Substitutions in an antibody Fv directed at a CENP-V/GFA domain-containing protein

The target was a bacterial CENP-V/GFA domain-containing protein with the sequence: MSKLTGSCLCGARRYEINGEVQGVYICHCSLCRKASGSVGNSILIVPKEHFRWIQGADHGITYELRPTYTITRCKTCGTPLPAEEDAKAVYVTAGTLDVPLGFGICTHLFCASRADWDRDNIDTQFRSEL

The starting Fv, with its heavy chain (HC) and light chain (LC) each numbered sequentially, was: VH: QVQLQESGPGLVKPSETLSLTCTVSGFDVSKIGWHWVRQAPGKGLEWLGVISKFRNTYYNTPFTSRLTISVDTSKNQFSLKLSSVTAADTAVYYCARWGGRGEPHWGQGTLVTVSS VL: EIVLTQSPDFQSVTPKEKVTITCRASQSIDEDLHWYQQKPDQSPKLLIKHASTLESGIPSRFSGSGSGTDFTLTINSLEAEDAATYYCQQDYDAIETFGQGTKLEIK

Predicted structure:
Amino acid sequence: MSKLTGSCLCGARRYEINGEVQGVYICHCSLCRKASGSVGNSILIVPKEHFRWIQGADHGITYELRPTYTITRCKTCGTPLPAEEDAKAVYVTAGTLDVPLGFGICTHLFCASRADWDRDNIDTQFRSEL
Amino acid sequence: QVQLQESGPGLVKPSETLSLTCTVSGFDVSKIGWHWVRQAPGKGLEWLGVISKFRNTYYNTPFTSRLTISVDTSKNQFSLKLSSVTAADTAVYYCARWGGRGEPHWGQGTLVTVSS
Amino acid sequence: EIVLTQSPDFQSVTPKEKVTITCRASQSIDEDLHWYQQKPDQSPKLLIKHASTLESGIPSRFSGSGSGTDFTLTINSLEAEDAATYYCQQDYDAIETFGQGTKLEIK
Repeated sequence: MSKLTGSCLCGARRYEINGEVQGVYICHCSLCRKASGSVGNSILIVPKEHFRWIQGADHGITYELRPTYTITRCKTCGTPLPAEEDAKAVYVTAGTLDVPLGFGICTHLFCASRADWDRDNIDTQFRSEL
Repeated sequence: QVQLQESGPGLVKPSETLSLTCTVSGFDVSKIGWHWVRQAPGKGLEWLGVISKFRNTYYNTPFTSRLTISVDTSKNQFSLKLSSVTAADTAVYYCARWGGRGEPHWGQGTLVTVSS
Repeated sequence: EIVLTQSPDFQSVTPKEKVTITCRASQSIDEDLHWYQQKPDQSPKLLIKHASTLESGIPSRFSGSGSGTDFTLTINSLEAEDAATYYCQQDYDAIETFGQGTKLEIK
């Protein structure tokens, strides 16, 4: 696996992943849906020893809902940023990758908490224009 | 291997402060949140509170005026102080961590008796 | 405050039976419901995390299910060593809670 890099929208925060990853996890719990404003939170789970900040490690603002759930965003552009969720790993927001991952979604978490609209209908449109 | 060990007096007089320390081995106390739980004899588990890695504290509602949880990073310990104790505070006290990505760890528990 | 109500409070059971314990939350907690086993004079031991995930080293006769407000712990083919008190616990909220416990005894 090649080295992976990622950044926020404004470029003030940049990181690097050097090591193997399993793919994208999507968490559908109600907290992740609210925090992302979306279907869920899409993350890579990266051992701490494989992750490093290239710049802007201290350029985030953090909200703690509870000890095991925090939201960190870039102070400037608001992009959701990688955050540590436990003592061994960094949870990297997959949408902030600057390079192709080479893997798809490997796991959906908390599917029983999925939003009722987070599904395709039989007549769902697939368009190339907005 | 992560280990948690409670220490402190086994006997505390009414109206005094119950003070316990949890010594953490094999893990940096500053990196995650730490919990205190108690169990009165013959009763169920009662969650007391937690201190986060950001040093924010969250206490179960009945204890908000009496409970203090703190961290000492130099000794790799966290502690509990419960003021103005009564016989109702007699219990086995556990220190613990919940596993996010890691495994949960509980101390062995220490009995604290509140008696004259 | 999120209240967890377990059922039953106590059950006397025969070895090899299937045992079901329920936990009801006073509000939706997604799948942030965990099951603990506690034997006399021992610390609690995690069995099931996030409603249905078996903790490493726990026998496969234990299983969990549910989401939202209604959760179930199942012991398929009870063994004598399973005599213990069982607790559900939620960490959905910053102020966490345990259920009142369910004591299983062997007949």

All structures and changes in binding described here were predicted computationally, and none was observed in an experiment.

Round 1. LC Y92D replaced a tyrosine that lay against target L31, hydrogen-bonded to target S30 and bonded through its backbone to target R66. This form was predicted to grip the target far less tightly than the parent sequence, here the starting Fv, and was discarded. It could not be placed reliably on the target, but aspartate presumably lacked the reach and nonpolar surface of the ring.

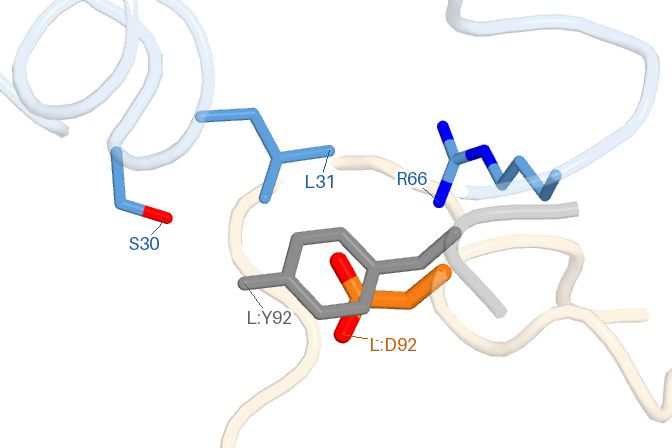
LC Y92D is shown with target S30, L31 and R66, with the old side chain in gray, the new one in orange and target residues in blue. Dashes in these pictures mark polar contacts in a single prediction; some don't hold up in repeat predictions, and the text doesn't count them.

Round 2. LC D30T altered an aspartate that rested on target S30 and S113, hydrogen-bonding to both and to the S30 backbone. Judged against the parent sequence, the computed effect was a large reduction in binding, so the aspartate stayed. The bound structure was uncertain, although a single hydroxyl probably could not sustain the bonds of a carboxylate.

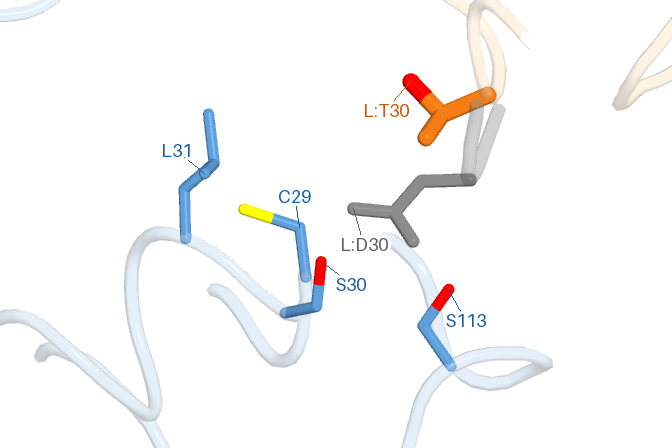
LC D30T is shown with target C29, S30, L31 and S113.

Round 3. HC S52T, LC D30S and LC D91F were made together. HC S52 had bonded to target E64 and touched P67, LC D30 had held the two target serines, and the LC D91 backbone had bonded to target R66. Predicted binding afterwards was far weaker, and all three were dropped. Without a dependable structure or separate tests, the loss could not be assigned to any one substitution.

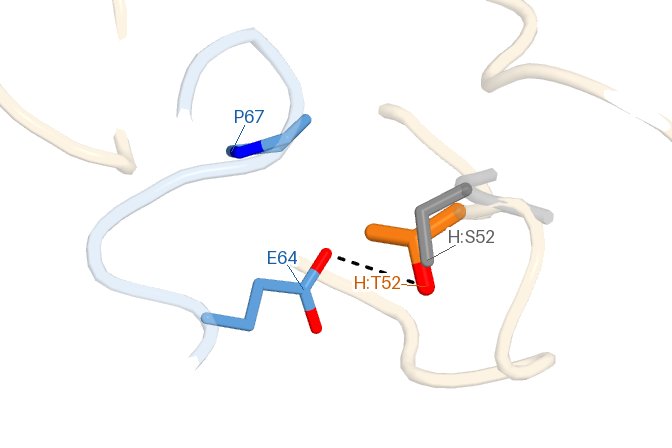
HC S52T is shown with target E64 and P67.

Round 4. HC Y58L exchanged a tyrosine that hydrogen-bonded to target E64 and lay across E64 and P67. The leucine form was expected to hold the target much less tightly and was rejected. Its contacts were unresolved, but leucine has neither a hydroxyl nor a flat ring, suggesting that hydrophobicity alone was insufficient.

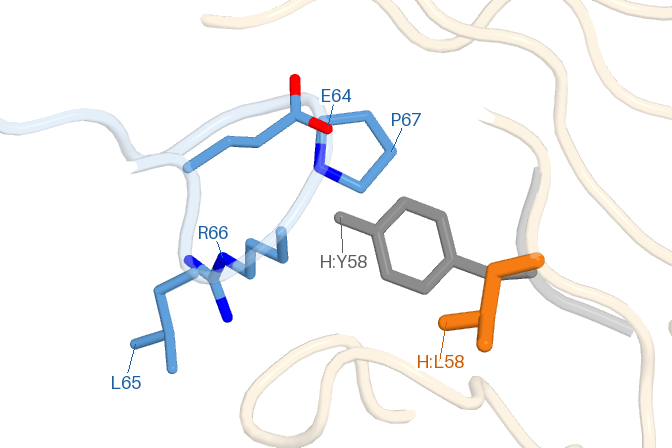
HC Y58L, laid onto the earlier design's pose, is shown with target E64, R66 and P67.

Round 5. LC E31M replaced a glutamate that leaned on target F110 and hydrogen-bonded to target S113. The modelled effect on binding was a reduction, and the parent sequence stood. No trustworthy complex emerged, though methionine was probably a poor partner for the serine hydroxyl.

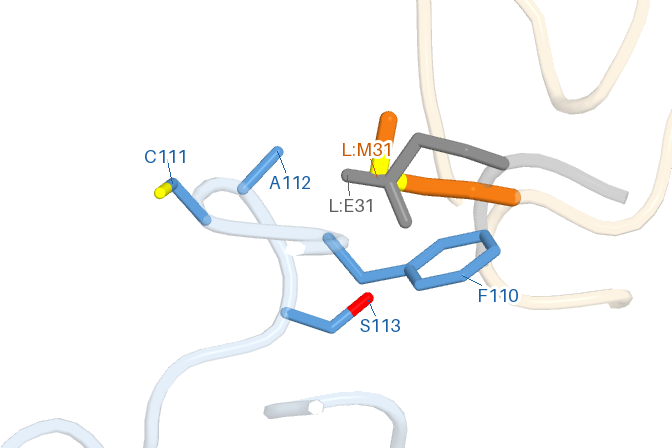
LC E31M is shown with target F110, A112 and S113.

Round 6. HC Y58A cut the tyrosine over target E64 and P67 back to a methyl group. Binding after this substitution was computed to be far weaker, and the tyrosine was retained. The variant's placement was unclear, but alanine had presumably given up both the hydrogen bond and the cover over the proline.

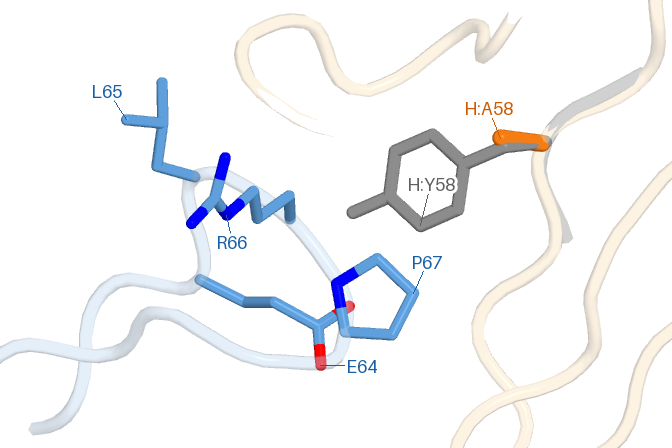
HC Y58A, superimposed on the earlier design's pose, is shown with target E64, R66 and P67.

Round 7. HC F27R, HC I32V and HC S52D were combined. HC F27 had touched target A87, HC I32 had made no consistent contact, and HC S52 had engaged target E64 and P67. This form was predicted to grip far less tightly and was set aside. Repulsion between HC D52 and target E64 was a plausible cause, although there was no reliable structure and no substitution was isolated.

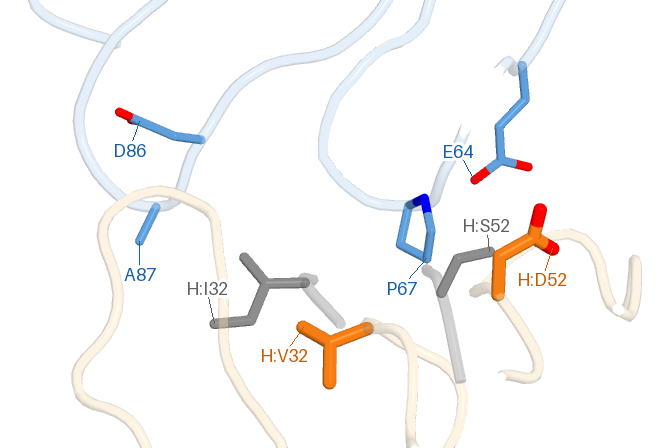
HC S52D and HC I32V are shown with target E64, P67, D86 and A87.

Round 8. HC F54R replaced a phenylalanine that rested against target T70. Its predicted effect on binding was an improvement, and the variant became the parent sequence. The arginine kept the contact with target T70 and added a salt bridge to target E64. The gain may have reflected this charge pairing or simply the removal of a hydrophobic ring from polar surroundings.

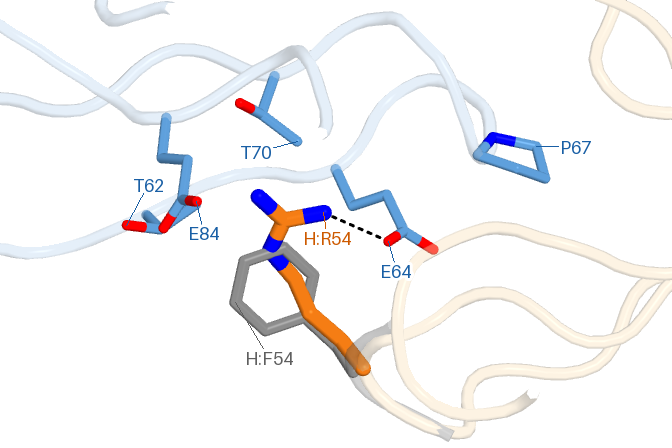
HC F54R is shown with target E64, T70 and E84.

Round 9. LC A94V enlarged an alanine that sat against target R66. Modelled binding afterwards was far weaker, and the alanine was kept. The bound arrangement was uncertain, but a branched side chain may have fitted poorly beside the target arginine.

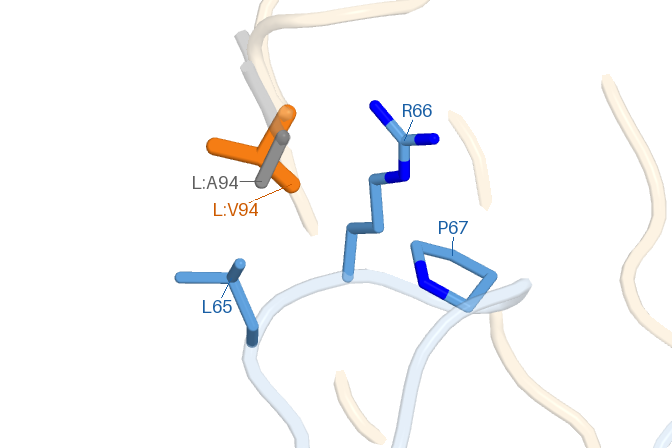
LC A94V is shown with target L65, R66 and P67.

Round 10. HC Y58A was repeated in the parent sequence carrying HC R54, where the tyrosine covered target E64 and P67 and bonded to both the side chain and backbone of E64. The alanine form was again predicted to grip far less tightly and was discarded. Although no dependable complex resulted, the nearby arginine apparently could not compensate for the tyrosine.

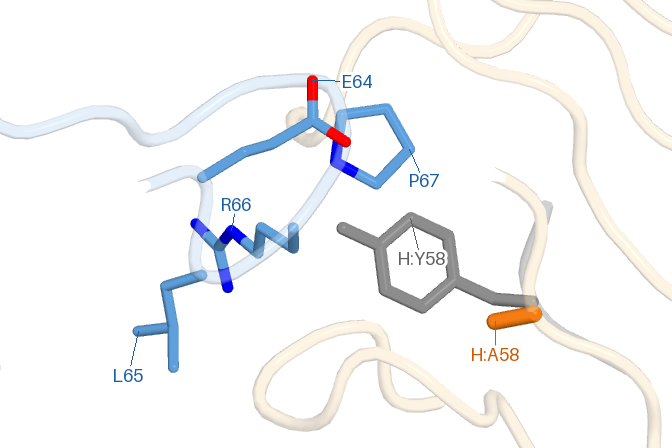
HC Y58A, overlaid on the earlier design's pose, is shown with target E64, L65, R66 and P67.

Round 11. LC D32Y replaced an aspartate that formed a salt bridge with target R66. The computed effect on binding was an improvement, and the substitution joined HC F54R in the parent sequence. The tyrosine lay against target C29, L31 and F110, while LC E31 shifted a hydrogen bond from the backbone of target S113 to that of A112. Covering this nonpolar patch seemed to be worth more than the lost salt bridge.

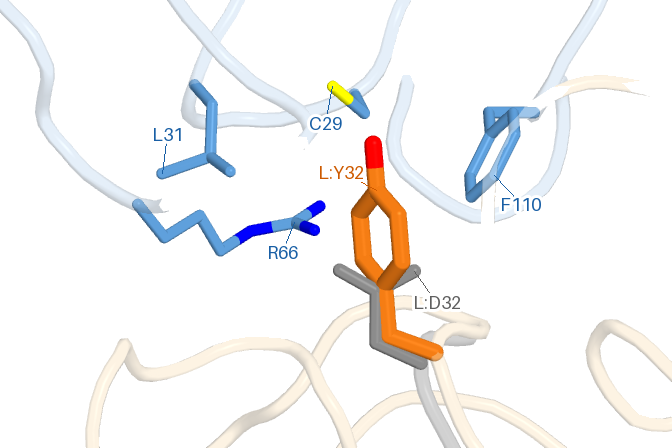
LC D32Y is shown with target C29, L31, R66 and F110.

Round 12. HC R54A removed the arginine that paired with target E64 and touched T70. Predicted binding afterwards was about the same, and the parent sequence kept its arginine. Alanine only grazed target E64, so the salt bridge appeared dispensable, and the gain in round 8 may have owed more to losing the phenylalanine.

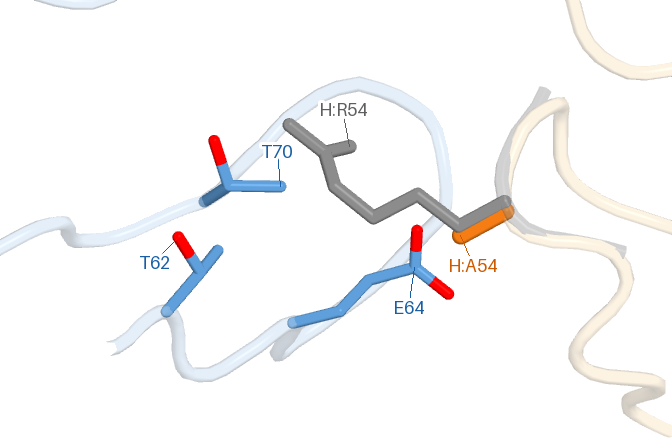
HC R54A is shown with target T62, E64 and T70.

Round 13. HC R101Y, LC E31V and LC Y32F were introduced together. HC R101 had formed a salt bridge with target D86 and a hydrogen bond with Y91, LC E31 had touched target F110 and bonded to A112 and S113, and LC Y32 had covered the nonpolar patch. This form was expected to grip less tightly and was not adopted. HC Y101 merely touched target Y91, LC V31 kept only target F110, and LC F32 kept target C29 and L31. HC R54 also left target E64 and T70 for T62, and HC K31 lay near the like-charged target K48. The lost polar bonds were a likely cause, but the individual contributions could not be separated.

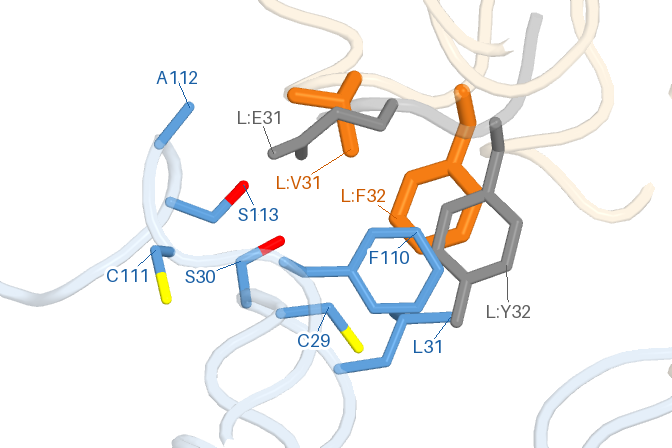
LC Y32F and LC E31V are shown with target C29, L31, F110, A112 and S113.

Round 14. LC E31M was retested beside LC Y32, where the glutamate lay on target F110 and A112 and bonded to S113 and the A112 backbone. The predicted effect was a large reduction in binding, and the glutamate remained. Methionine touched only target F110, while LC D30 no longer rested on target S30 and HC R54 lost target E64 and T70. As with valine, nonpolar contact apparently could not replace the hydrogen bonds.

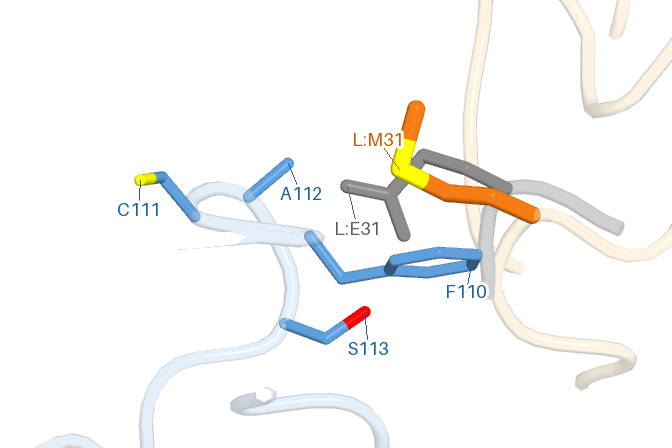
LC E31M is shown with target F110, C111, A112 and S113.

Round 15. LC A94I changed the alanine beside target R66. Computed binding afterwards was weaker, leaving the parent sequence unchanged. Isoleucine reached both target R66 and P67, but HC Y58 lost its contact with that proline and HC R54 moved to target T62. Together with the valine result in an earlier parent sequence, this suggested that branched bulk here disturbed neighbouring contacts.

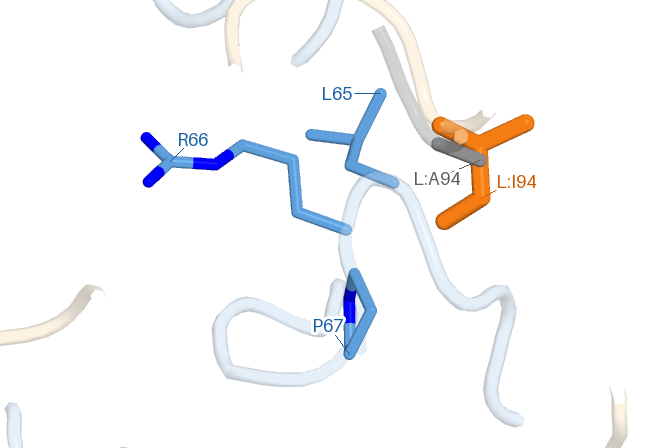
LC A94I is shown with target L65, R66 and P67.

Round 16. HC V50G, HC Y58H and LC Y92A were combined. HC V50 had touched target P67, HC Y58 had engaged target E64 and P67, and LC Y92 had contacted target S30, L31 and R66. This form was modelled as gripping far less tightly and was rejected. Histidine still bonded to target E64 and touched P67, but glycine made no consistent contact and alanine only brushed target L31 and R66. LC A94 also lost target R66, and HC R54 again moved to target T62. The three smaller residues together probably removed too much packing.

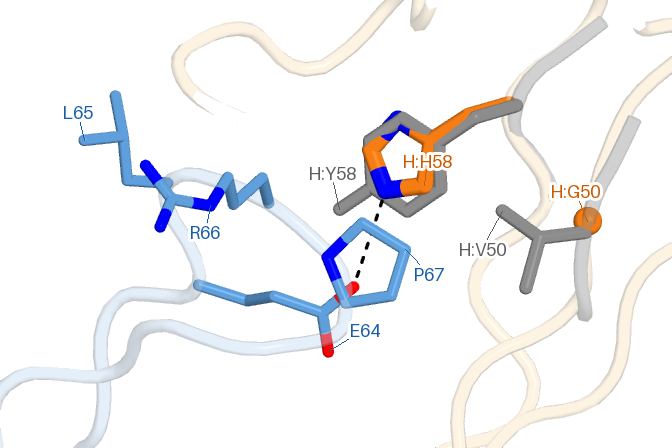
HC Y58H and HC V50G are shown with target E64, R66 and P67.

Round 17. HC G33N, HC G102E and LC D93T replaced two glycines without consistent target contacts and an aspartate that grazed target R66. The predicted effect on binding was an improvement, and all three were carried forward. HC N33 lay against target P67 and hydrogen-bonded to its backbone, whereas HC E102 and LC T93 only brushed target A87 and R66, respectively. The asparagine made the clearest new contact, but no variant established which substitution was responsible.

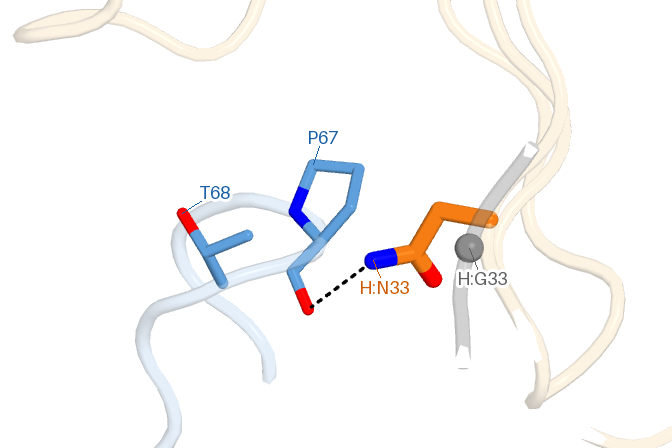
HC G33N is shown with target P67 and T68.

The best design overall carried HC G33N, HC F54R, HC G102E, LC D32Y and LC D93T. It had a confidently modelled interface and was predicted to bind far better than the starting Fv. Its sequence was: VH: QVQLQESGPGLVKPSETLSLTCTVSGFDVSKINWHWVRQAPGKGLEWLGVISKRRNTYYNTPFTSRLTISVDTSKNQFSLKLSSVTAADTAVYYCARWGGREEPHWGQGTLVTVSS VL: EIVLTQSPDFQSVTPKEKVTITCRASQSIDEYLHWYQQKPDQSPKLLIKHASTLESGIPSRFSGSGSGTDFTLTINSLEAEDAATYYCQQDYTAIETFGQGTKLEIK

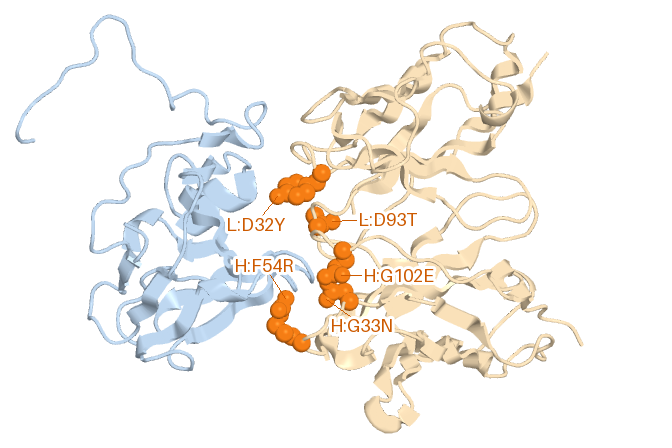
The whole final complex is shown with the target in pale blue, the binder in pale orange and the side chains that differ from the start as orange spheres.

Taken together, the predictions favoured a binder that engaged two main regions. Around target E64, R66 and P67, they favoured tyrosine at HC 58, supplying both a ring and a hydrogen bond, and a small alanine at LC 94. HC V50 and the hydrogen-bonding HC N33, S52 and N56 completed this region, although none was tested alone. Across target C29 to L31 and F110 to S113, they favoured hydrogen-bonding carboxylates at LC 30 and LC 31, with tyrosines at LC 32 and LC 92 covering the nonpolar surface. Outside these regions, the pairing of HC R101 with target D86 appeared useful on weaker evidence. At HC 54, arginine and alanine served about equally. The predictions disfavoured phenylalanine at HC 54, nonpolar replacements at LC 31, branched side chains at LC 94, and removal of LC D30 or the tyrosines at HC 58 and LC 92.